Biochemist: The target is a DUF4625 domain-containing protein from Hymenobacter.

Target sequence: MKRRILLSMGLSGLLSVSCQKEEESKEVFLRVKNTSSYQFDSVYVATPGGTHHYGSLRAGQNSAYSAFTEAYSYAYVRVVVNGQRLVWQPIDYVDPTPLQSGNYTYEVNVTDLATSQLSISLAKP

Starting antibody Fv, each chain numbered sequentially: VH: EVQLLESGGGLVQPGGSLRLSCAASGFISGDDALSWVRQAPGKGLEWVSAINLSRGRTYYADSVKGRFTISRDNSKNTLYLQMNSLRAEDTAVYYCAKISFFKNYWGQGTLVTVSS VL: DIQMTQSPSSLSASVGDRVTITCRASQSVGYSLNWYQQKPGKAPKLLIYAGDFPQSGVPSRFSGSGSGTDFTLTISSLQPEDFATYYCQQLNIGYPITFGQGTKVEIK

A model of the two together, with the target as the first chain:
Amino acid sequence: MKRRILLSMGLSGLLSVSCQKEEESKEVFLRVKNTSSYQFDSVYVATPGGTHHYGSLRAGQNSAYSAFTEAYSYAYVRVVVNGQRLVWQPIDYVDPTPLQSGNYTYEVNVTDLATSQLSISLAKP
Amino acid sequence: EVQLLESGGGLVQPGGSLRLSCAASGFISGDDALSWVRQAPGKGLEWVSAINLSRGRTYYADSVKGRFTISRDNSKNTLYLQMNSLRAEDTAVYYCAKISFFKNYWGQGTLVTVSS
Amino acid sequence: DIQMTQSPSSLSASVGDRVTITCRASQSVGYSLNWYQQKPGKAPKLLIYAGDFPQSGVPSRFSGSGSGTDFTLTISSLQPEDFATYYCQQLNIGYPITFGQGTKVEIK
């Protein structure tokens, strides 16, 4: 974010201050835990702060961490199980409080293979 | 199975008010949102408003902000749209909808006509 | 707000033709895009969700593709019952939800 600063002086008053948000590196490190009984042949995560392909992930395993500039308690997730794509897509980011800098795990499960449905939850640190 | 049924449409003069209702039945999760979507005669779909059921947070299209209010009655599983200061361009079929990434439920619509 | 622009606004095609309808978002929506079919006097019907996932019961001739800003709905072999208006709709990261202006498909 860049903070805009407009500095002006005048007899009739002060012009509004435009705060340019300074671009700031805020790192949220996300990994995926496969809490299903299926192997994920590929894992994709998208947040407002980035995207990452985590590759394959065995049942019960954690991926490596990847950096995102902004993330929330849930995210868009796609996986592949035996050639079938499964997805969880956020409707919105309800009460959008971004995660603070730190390490977080999305726990991803398969809720219904027949309808290609996943679930996602944020594990406690 | 979710079923949605709109009511309360009708003929109203410009500047008038009308309240639409949407009765919902079936399973609706607290994490779901319900929307009003309208369609003017011969025109496309326009999202109007939404309410998140678990937190009660409300959202409005710019075209209706300040004039329309979405609300719900927790005890009756009923969604409302209070429409004030109606204009001719608000004439439309109004749908109540539950829009999610893999399933959508739509009511049959209720017609609102704003004319003198 | 994310603007959704469909092309074409209308088309006429023969039974058996391959039909493509495009949708362009004013900014990236990732894969968060739905396609709907609407017949006169009826509520919209979801065809494709999350970019390219077909809804249950949708004939295999309907497919979605694309990501980011550019999306396509394809009808591989147009049937008489496909006379309808088609809408794209984004639901990326909050409200407002926005729809394309629609594409009317007429069968000769």

Structural biologist: The structures are predicted, and every binding outcome comes from scoring their interfaces, with nothing measured.

Biochemist: What does light-chain Y31L, in CDR-L1, do in the first round?

Structural biologist: Predicted affinity falls sharply. The tyrosine rests against target Y44, Y76 and R78, whereas the leucine variant has no reliable binding pose. This design may depend on the ring's broad surface. The starting antibody remains the template.

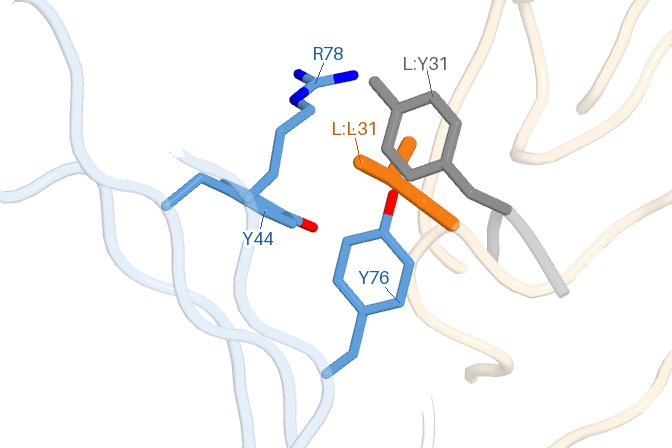
Light-chain Y31L near target Y44, Y76 and R78, with the old side chain gray, the new one orange and target residues blue. These views use one predicted model apiece and draw its polar contacts as dashes; some don't hold up in repeat predictions, and the text doesn't count them.

Biochemist: And light-chain G30N with I97W?

Structural biologist: The pair is predicted to bind better and becomes the template. Neither original residue holds a steady contact. Now N30, in CDR-L1, meets target A46, and W97, in CDR-L3, grazes target I91 and Y93. Light-chain I93 also gains target Y74, while light-chain L91 loses target Q89. The added surface may help, but neither mutation can be credited alone.

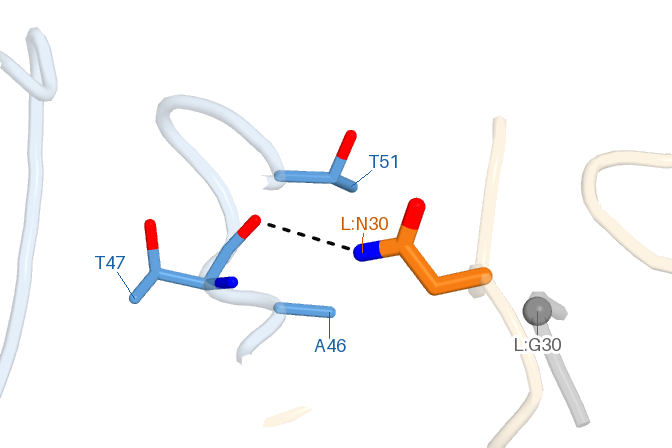
Light-chain G30N beside target A46, T47 and T51.

Biochemist: How about heavy-chain F101I with light-chain A50F and W97K?

Structural biologist: That is far inferior by the score, with no dependable pose. In the template, F101 of CDR-H3 lies against target W88 and Q89, while A50 of CDR-L2 makes backbone hydrogen bonds to target Y76, R78 and Q89. Crowding that close approach, removing the heavy-chain ring or adding lysine's charge could each contribute.

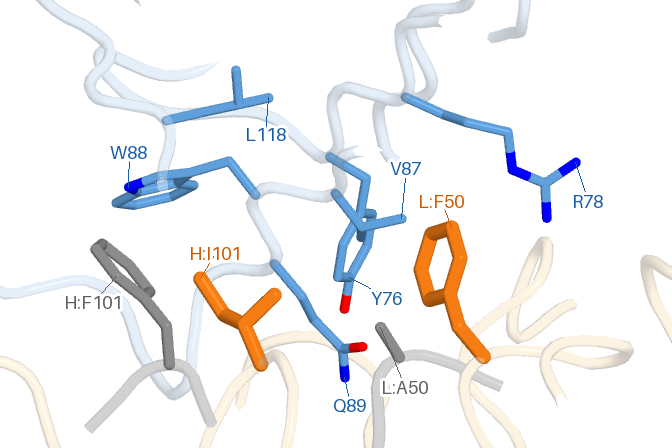
Light-chain A50F and heavy-chain F101I among target Y76, R78, V87, W88 and Q89.

Biochemist: What about light-chain Y95S, in CDR-L3?

Structural biologist: It is predicted to be beneficial and is carried forward. Both residues merely brush target Y93, but heavy-chain framework W47 now settles against that target tyrosine. The smaller side chain may make room for it.

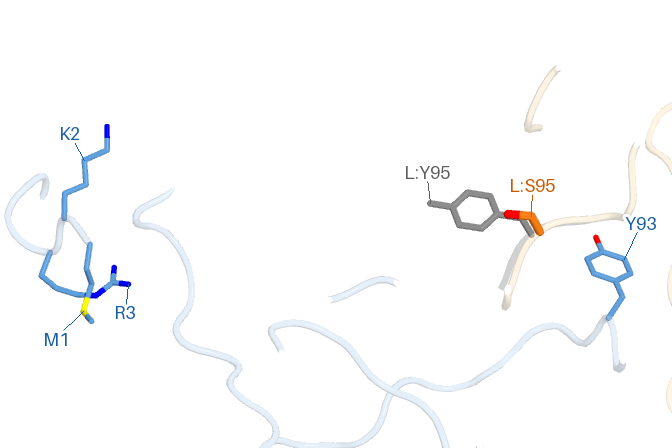
Light-chain Y95S with target Y93, M1, K2 and R3.

Biochemist: And light-chain F53W, in CDR-L2?

Structural biologist: Predicted affinity drops steeply, and the model cannot place the antibody with confidence. Phenylalanine fits against target R78, R85, L86 and V87, where the larger indole may not be accommodated.

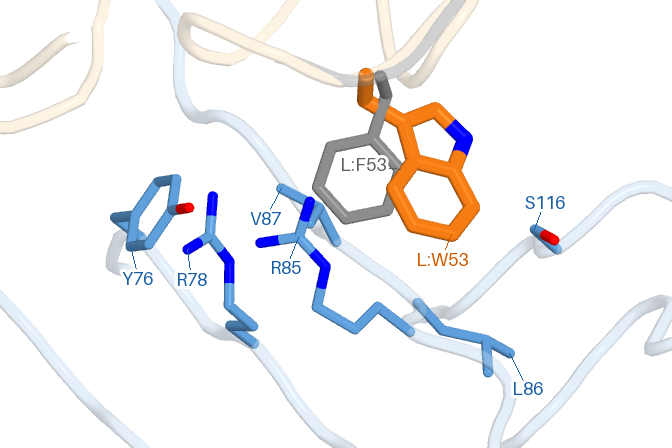
Light-chain F53W near target R78, R85, L86 and V87.

Biochemist: What happens with light-chain S32T?

Structural biologist: It is predicted to be neutral, so the template stays. In CDR-L1, serine skims target Y76, Q89 and P90, while threonine, with its extra methyl, sits more firmly against Y76 and P90. Heavy-chain F101 loses target Q117, perhaps offsetting that gain.

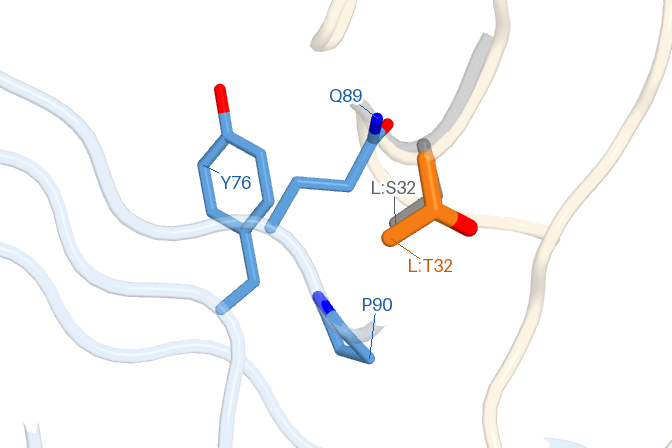
Light-chain S32T beside target Y76, Q89 and P90.

Biochemist: What does light-chain Y31R give?

Structural biologist: It is predicted to bind worse. Arginine keeps target Y76 and R78 but loses Y44, and its positive charge near R78 is probably repulsive. Light-chain A50 also loses its hydrogen bond to that target arginine, and contacts with target I91 and Q117 drop away elsewhere.

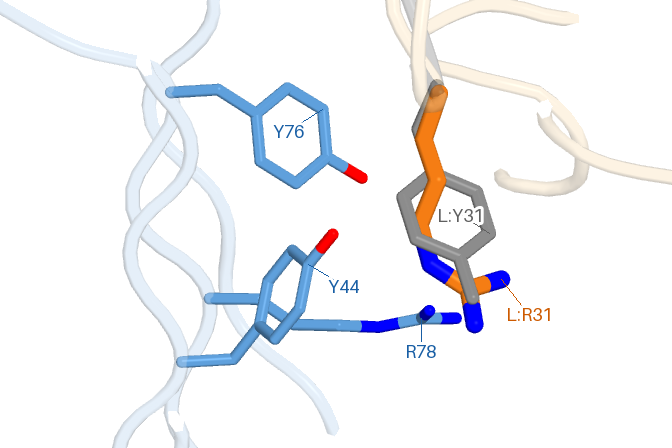
Light-chain Y31R facing target Y44, Y76 and R78.

Biochemist: And light-chain I93L with P96S, both in CDR-L3?

Structural biologist: Together they are predicted to be strongly deleterious. Isoleucine nestles among target P48, Y72, Y74, A75 and P90; leucine keeps only Y74 and P90 while adding D92. Serine scarcely reaches target Y93, which proline lies against. Heavy-chain Y59 and light-chain N30 lose contacts too, despite gains elsewhere at target V87 and Q117. Isoleucine's branching, proline's rigidity or both may shape this loop.

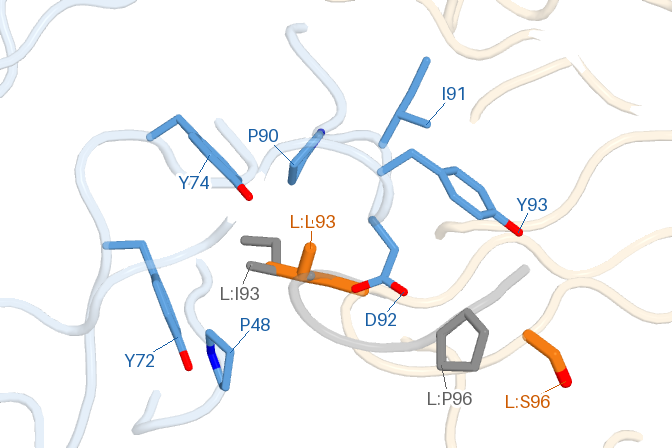
Light-chain I93L and P96S near target P48, Y72, Y74, P90 and Y93.

Biochemist: How does light-chain Y31F fare?

Structural biologist: Predicted affinity is essentially unchanged, and the template keeps tyrosine. Phenylalanine covers the same target residues, Y44, Y76 and R78, suggesting that the hydroxyl adds little.

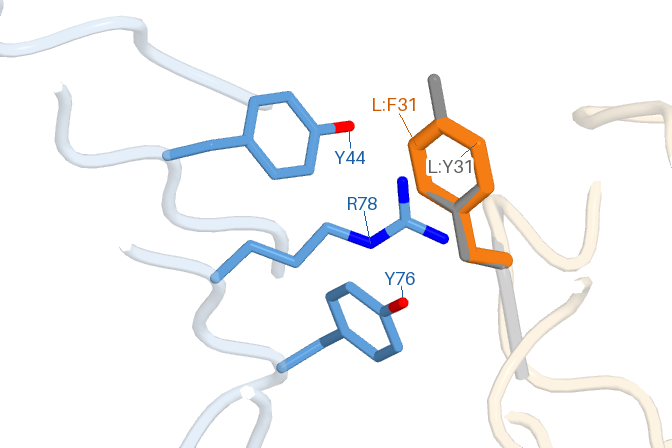
Light-chain Y31F against target Y44, Y76 and R78.

Biochemist: And light-chain Y49F with F53Y?

Structural biologist: This variant is predicted to bind much worse. Framework position 49 touches the target only lightly either way. Y53 forms hydrogen bonds to target S116 and the R85 backbone, but gives up contact with R78 and L86, and light-chain A50 loses target Y76. The new bonds may come at the cost of close fit, though Y49F could share the blame.

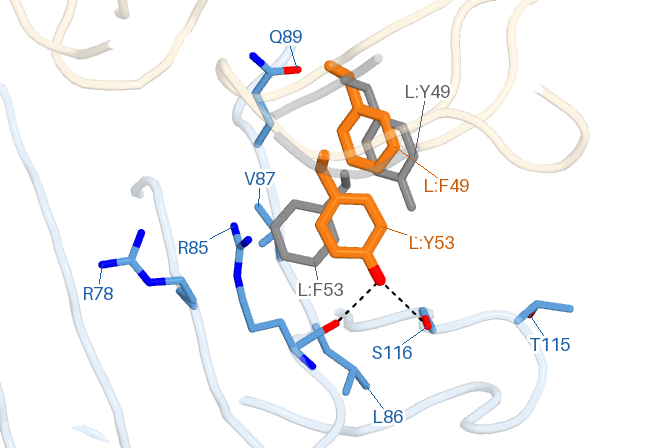
Light-chain F53Y and Y49F near target R78, R85, L86, V87, Q89 and S116.

Biochemist: What about heavy-chain S100A with light-chain P96V?

Structural biologist: The score is about level, so neither is kept. In CDR-H3, alanine loses serine's faint contact with target I91, while valine trades proline's contact with target Y93 for V94. Other contacts are both gained and lost. Proline is evidently replaceable, at least in this pairing.

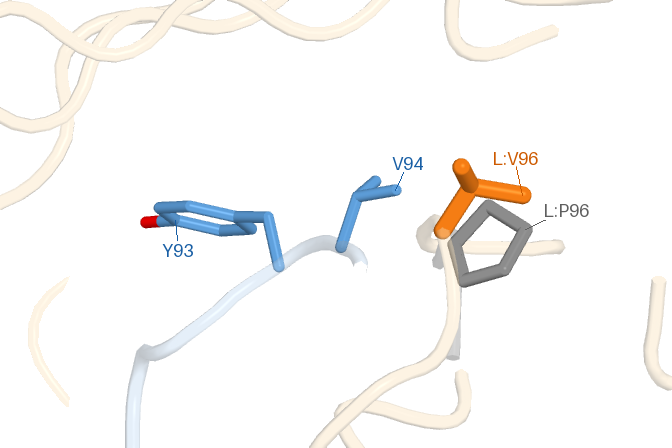
Light-chain P96V beside target Y93 and V94.

Biochemist: And light-chain L33F, F53D and G94H together?

Structural biologist: Predicted affinity falls a long way, and no trustworthy pose emerges. In the template, L33 of CDR-L1 bonds through its backbone to target Q89, and G94 of CDR-L3 skims target Y93, V94 and P96. Aspartate might seem suited to target R78 and R85, but it removes the ring covering them and nonpolar L86 and V87. That is only one possible cause.

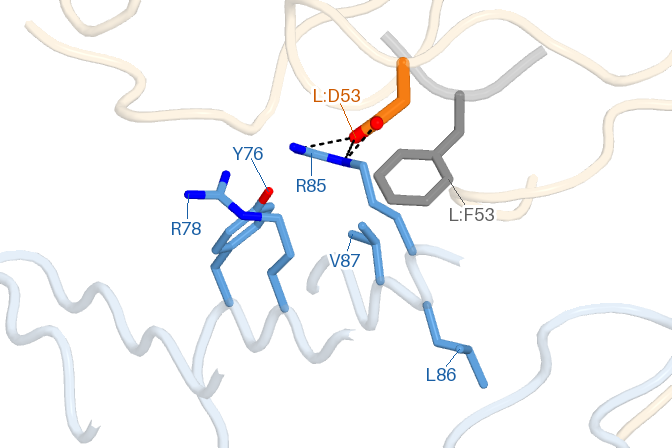
Light-chain F53D near target R78, R85, L86 and V87.

Biochemist: What comes of light-chain Y31L, N92Q and G94N?

Structural biologist: The combination is superior by the score and becomes the template. Leucine keeps the tyrosine's contacts with target Y44, Y76 and R78. In CDR-L3, Q92 reaches target P48, where asparagine had no steady contact, and N94 meets target P48 and Y72 and hydrogen-bonds to E70. Heavy-chain R57 gains target V94, although heavy-chain Y59 loses target D95 and light-chain L91 loses target I91.

Y31L alone was strongly unfavorable in the starting antibody, so context matters. The added contacts may now hold the pose well enough for leucine to serve, which does not show that leucine itself helps.

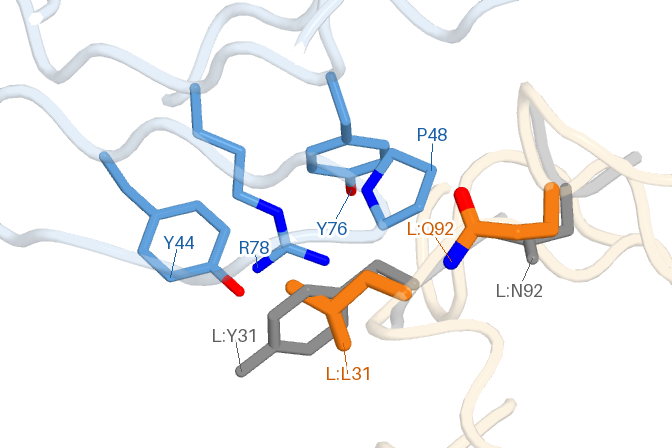
Light-chain Y31L and N92Q with target Y44, P48, Y76 and R78.

Biochemist: And heavy-chain A50Y with light-chain L33V and D52I?

Structural biologist: They are predicted to be highly deleterious, leaving the pose uncertain. Isoleucine cannot make the salt bridges from D52, in CDR-L2, to target R78 and R85. That loss is a plausible cause, but valine could also disturb the backbone bond to target Q89, and tyrosine adds bulk in CDR-H2 where alanine just grazes target V94.

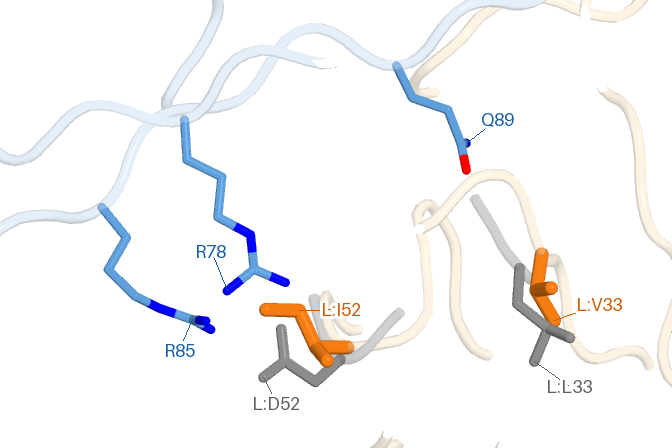
Light-chain D52I and L33V, laid onto the earlier design's pose, near target R78, R85 and Q89.

Biochemist: How about heavy-chain R57Y and S100L with light-chain A50N?

Structural biologist: The variant is far inferior by the score and has no convincing pose. R57Y removes a CDR-H2 salt bridge to target D95, and S100L adds bulk near target I91. Asparagine may also crowd target Y76, V87 and Q89, which alanine contacts closely. These effects cannot be separated.

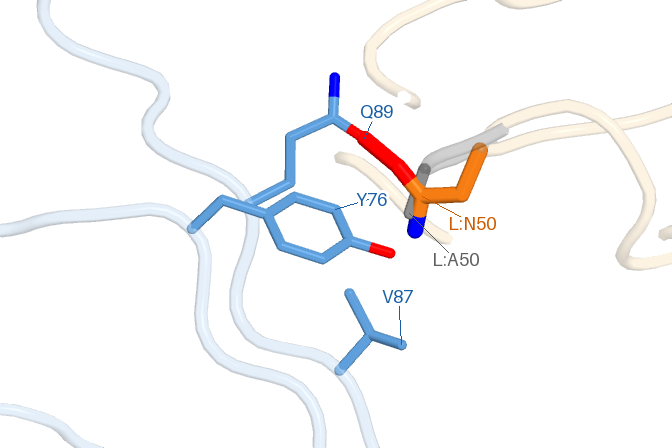
Light-chain A50N among target Y76, V87 and Q89.

Biochemist: And light-chain L31T, S32L and L91I?

Structural biologist: That set is predicted to bind far worse, without a well-defined pose. Threonine offers less nonpolar surface to target Y44, Y76 and R78. S32 and L91 both lie lightly against target Q89 and P90, where extra bulk or different branching may fit poorly. The contacts cannot single out a cause.

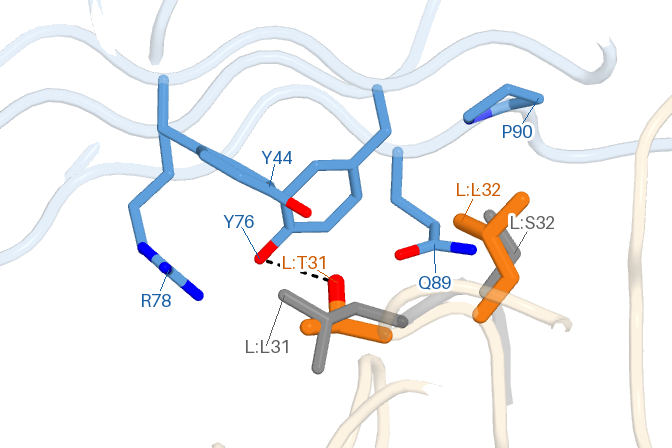
Light-chain L31T and S32L near target Y44, Y76, R78, Q89 and P90.

Biochemist: Which design comes out best overall?

Structural biologist: The one carrying light-chain G30N, Y31L, N92Q, G94N, Y95S and I97W. It is predicted to bind far better than the start, with a confidently modelled interface.

Final sequence: VH: EVQLLESGGGLVQPGGSLRLSCAASGFISGDDALSWVRQAPGKGLEWVSAINLSRGRTYYADSVKGRFTISRDNSKNTLYLQMNSLRAEDTAVYYCAKISFFKNYWGQGTLVTVSS VL: DIQMTQSPSSLSASVGDRVTITCRASQSVNLSLNWYQQKPGKAPKLLIYAGDFPQSGVPSRFSGSGSGTDFTLTISSLQPEDFATYYCQQLQINSPWTFGQGTKVEIK

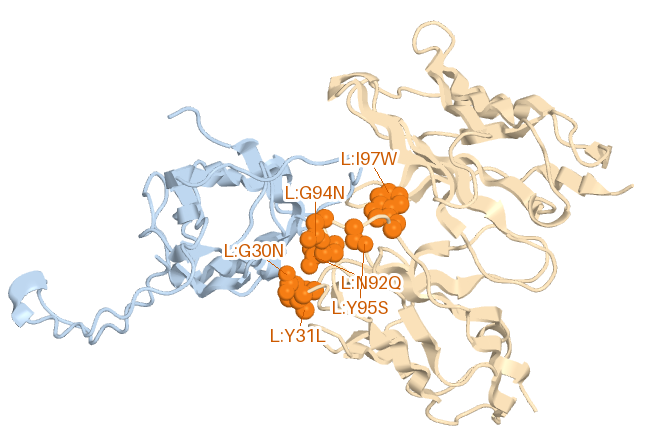
The whole final complex, with the target pale blue, the binder pale orange and side chains that differ from the start as orange spheres.

Biochemist: So what does this target want from a binder?

Structural biologist: The predictions favor a close fit to its strand surface around Y76, R78 and R85 through Q89. On the light chain, that means small A50 with its backbone hydrogen bonds, acidic D52 opposite the arginines, and phenylalanine at 53. Light-chain position 31 takes tyrosine or phenylalanine, or leucine in a supportive background.

Around the target's loops, they favor light-chain I93, amide side chains at 30, 92 and 94, a small residue at 95 and tryptophan at 97, though of these mutations only Y95S is isolated. On the heavy chain, F101 covers target V87 through Q89, W47 and Y59 meet target Y93, and R55 and R57 pair with target D92 and D95.

The predictions disfavor positive charge beside target R78 and tryptophan at light-chain 53. From combined mutations, they also caution against other replacements at 53, enlarging light-chain A50 or giving up the salt bridges.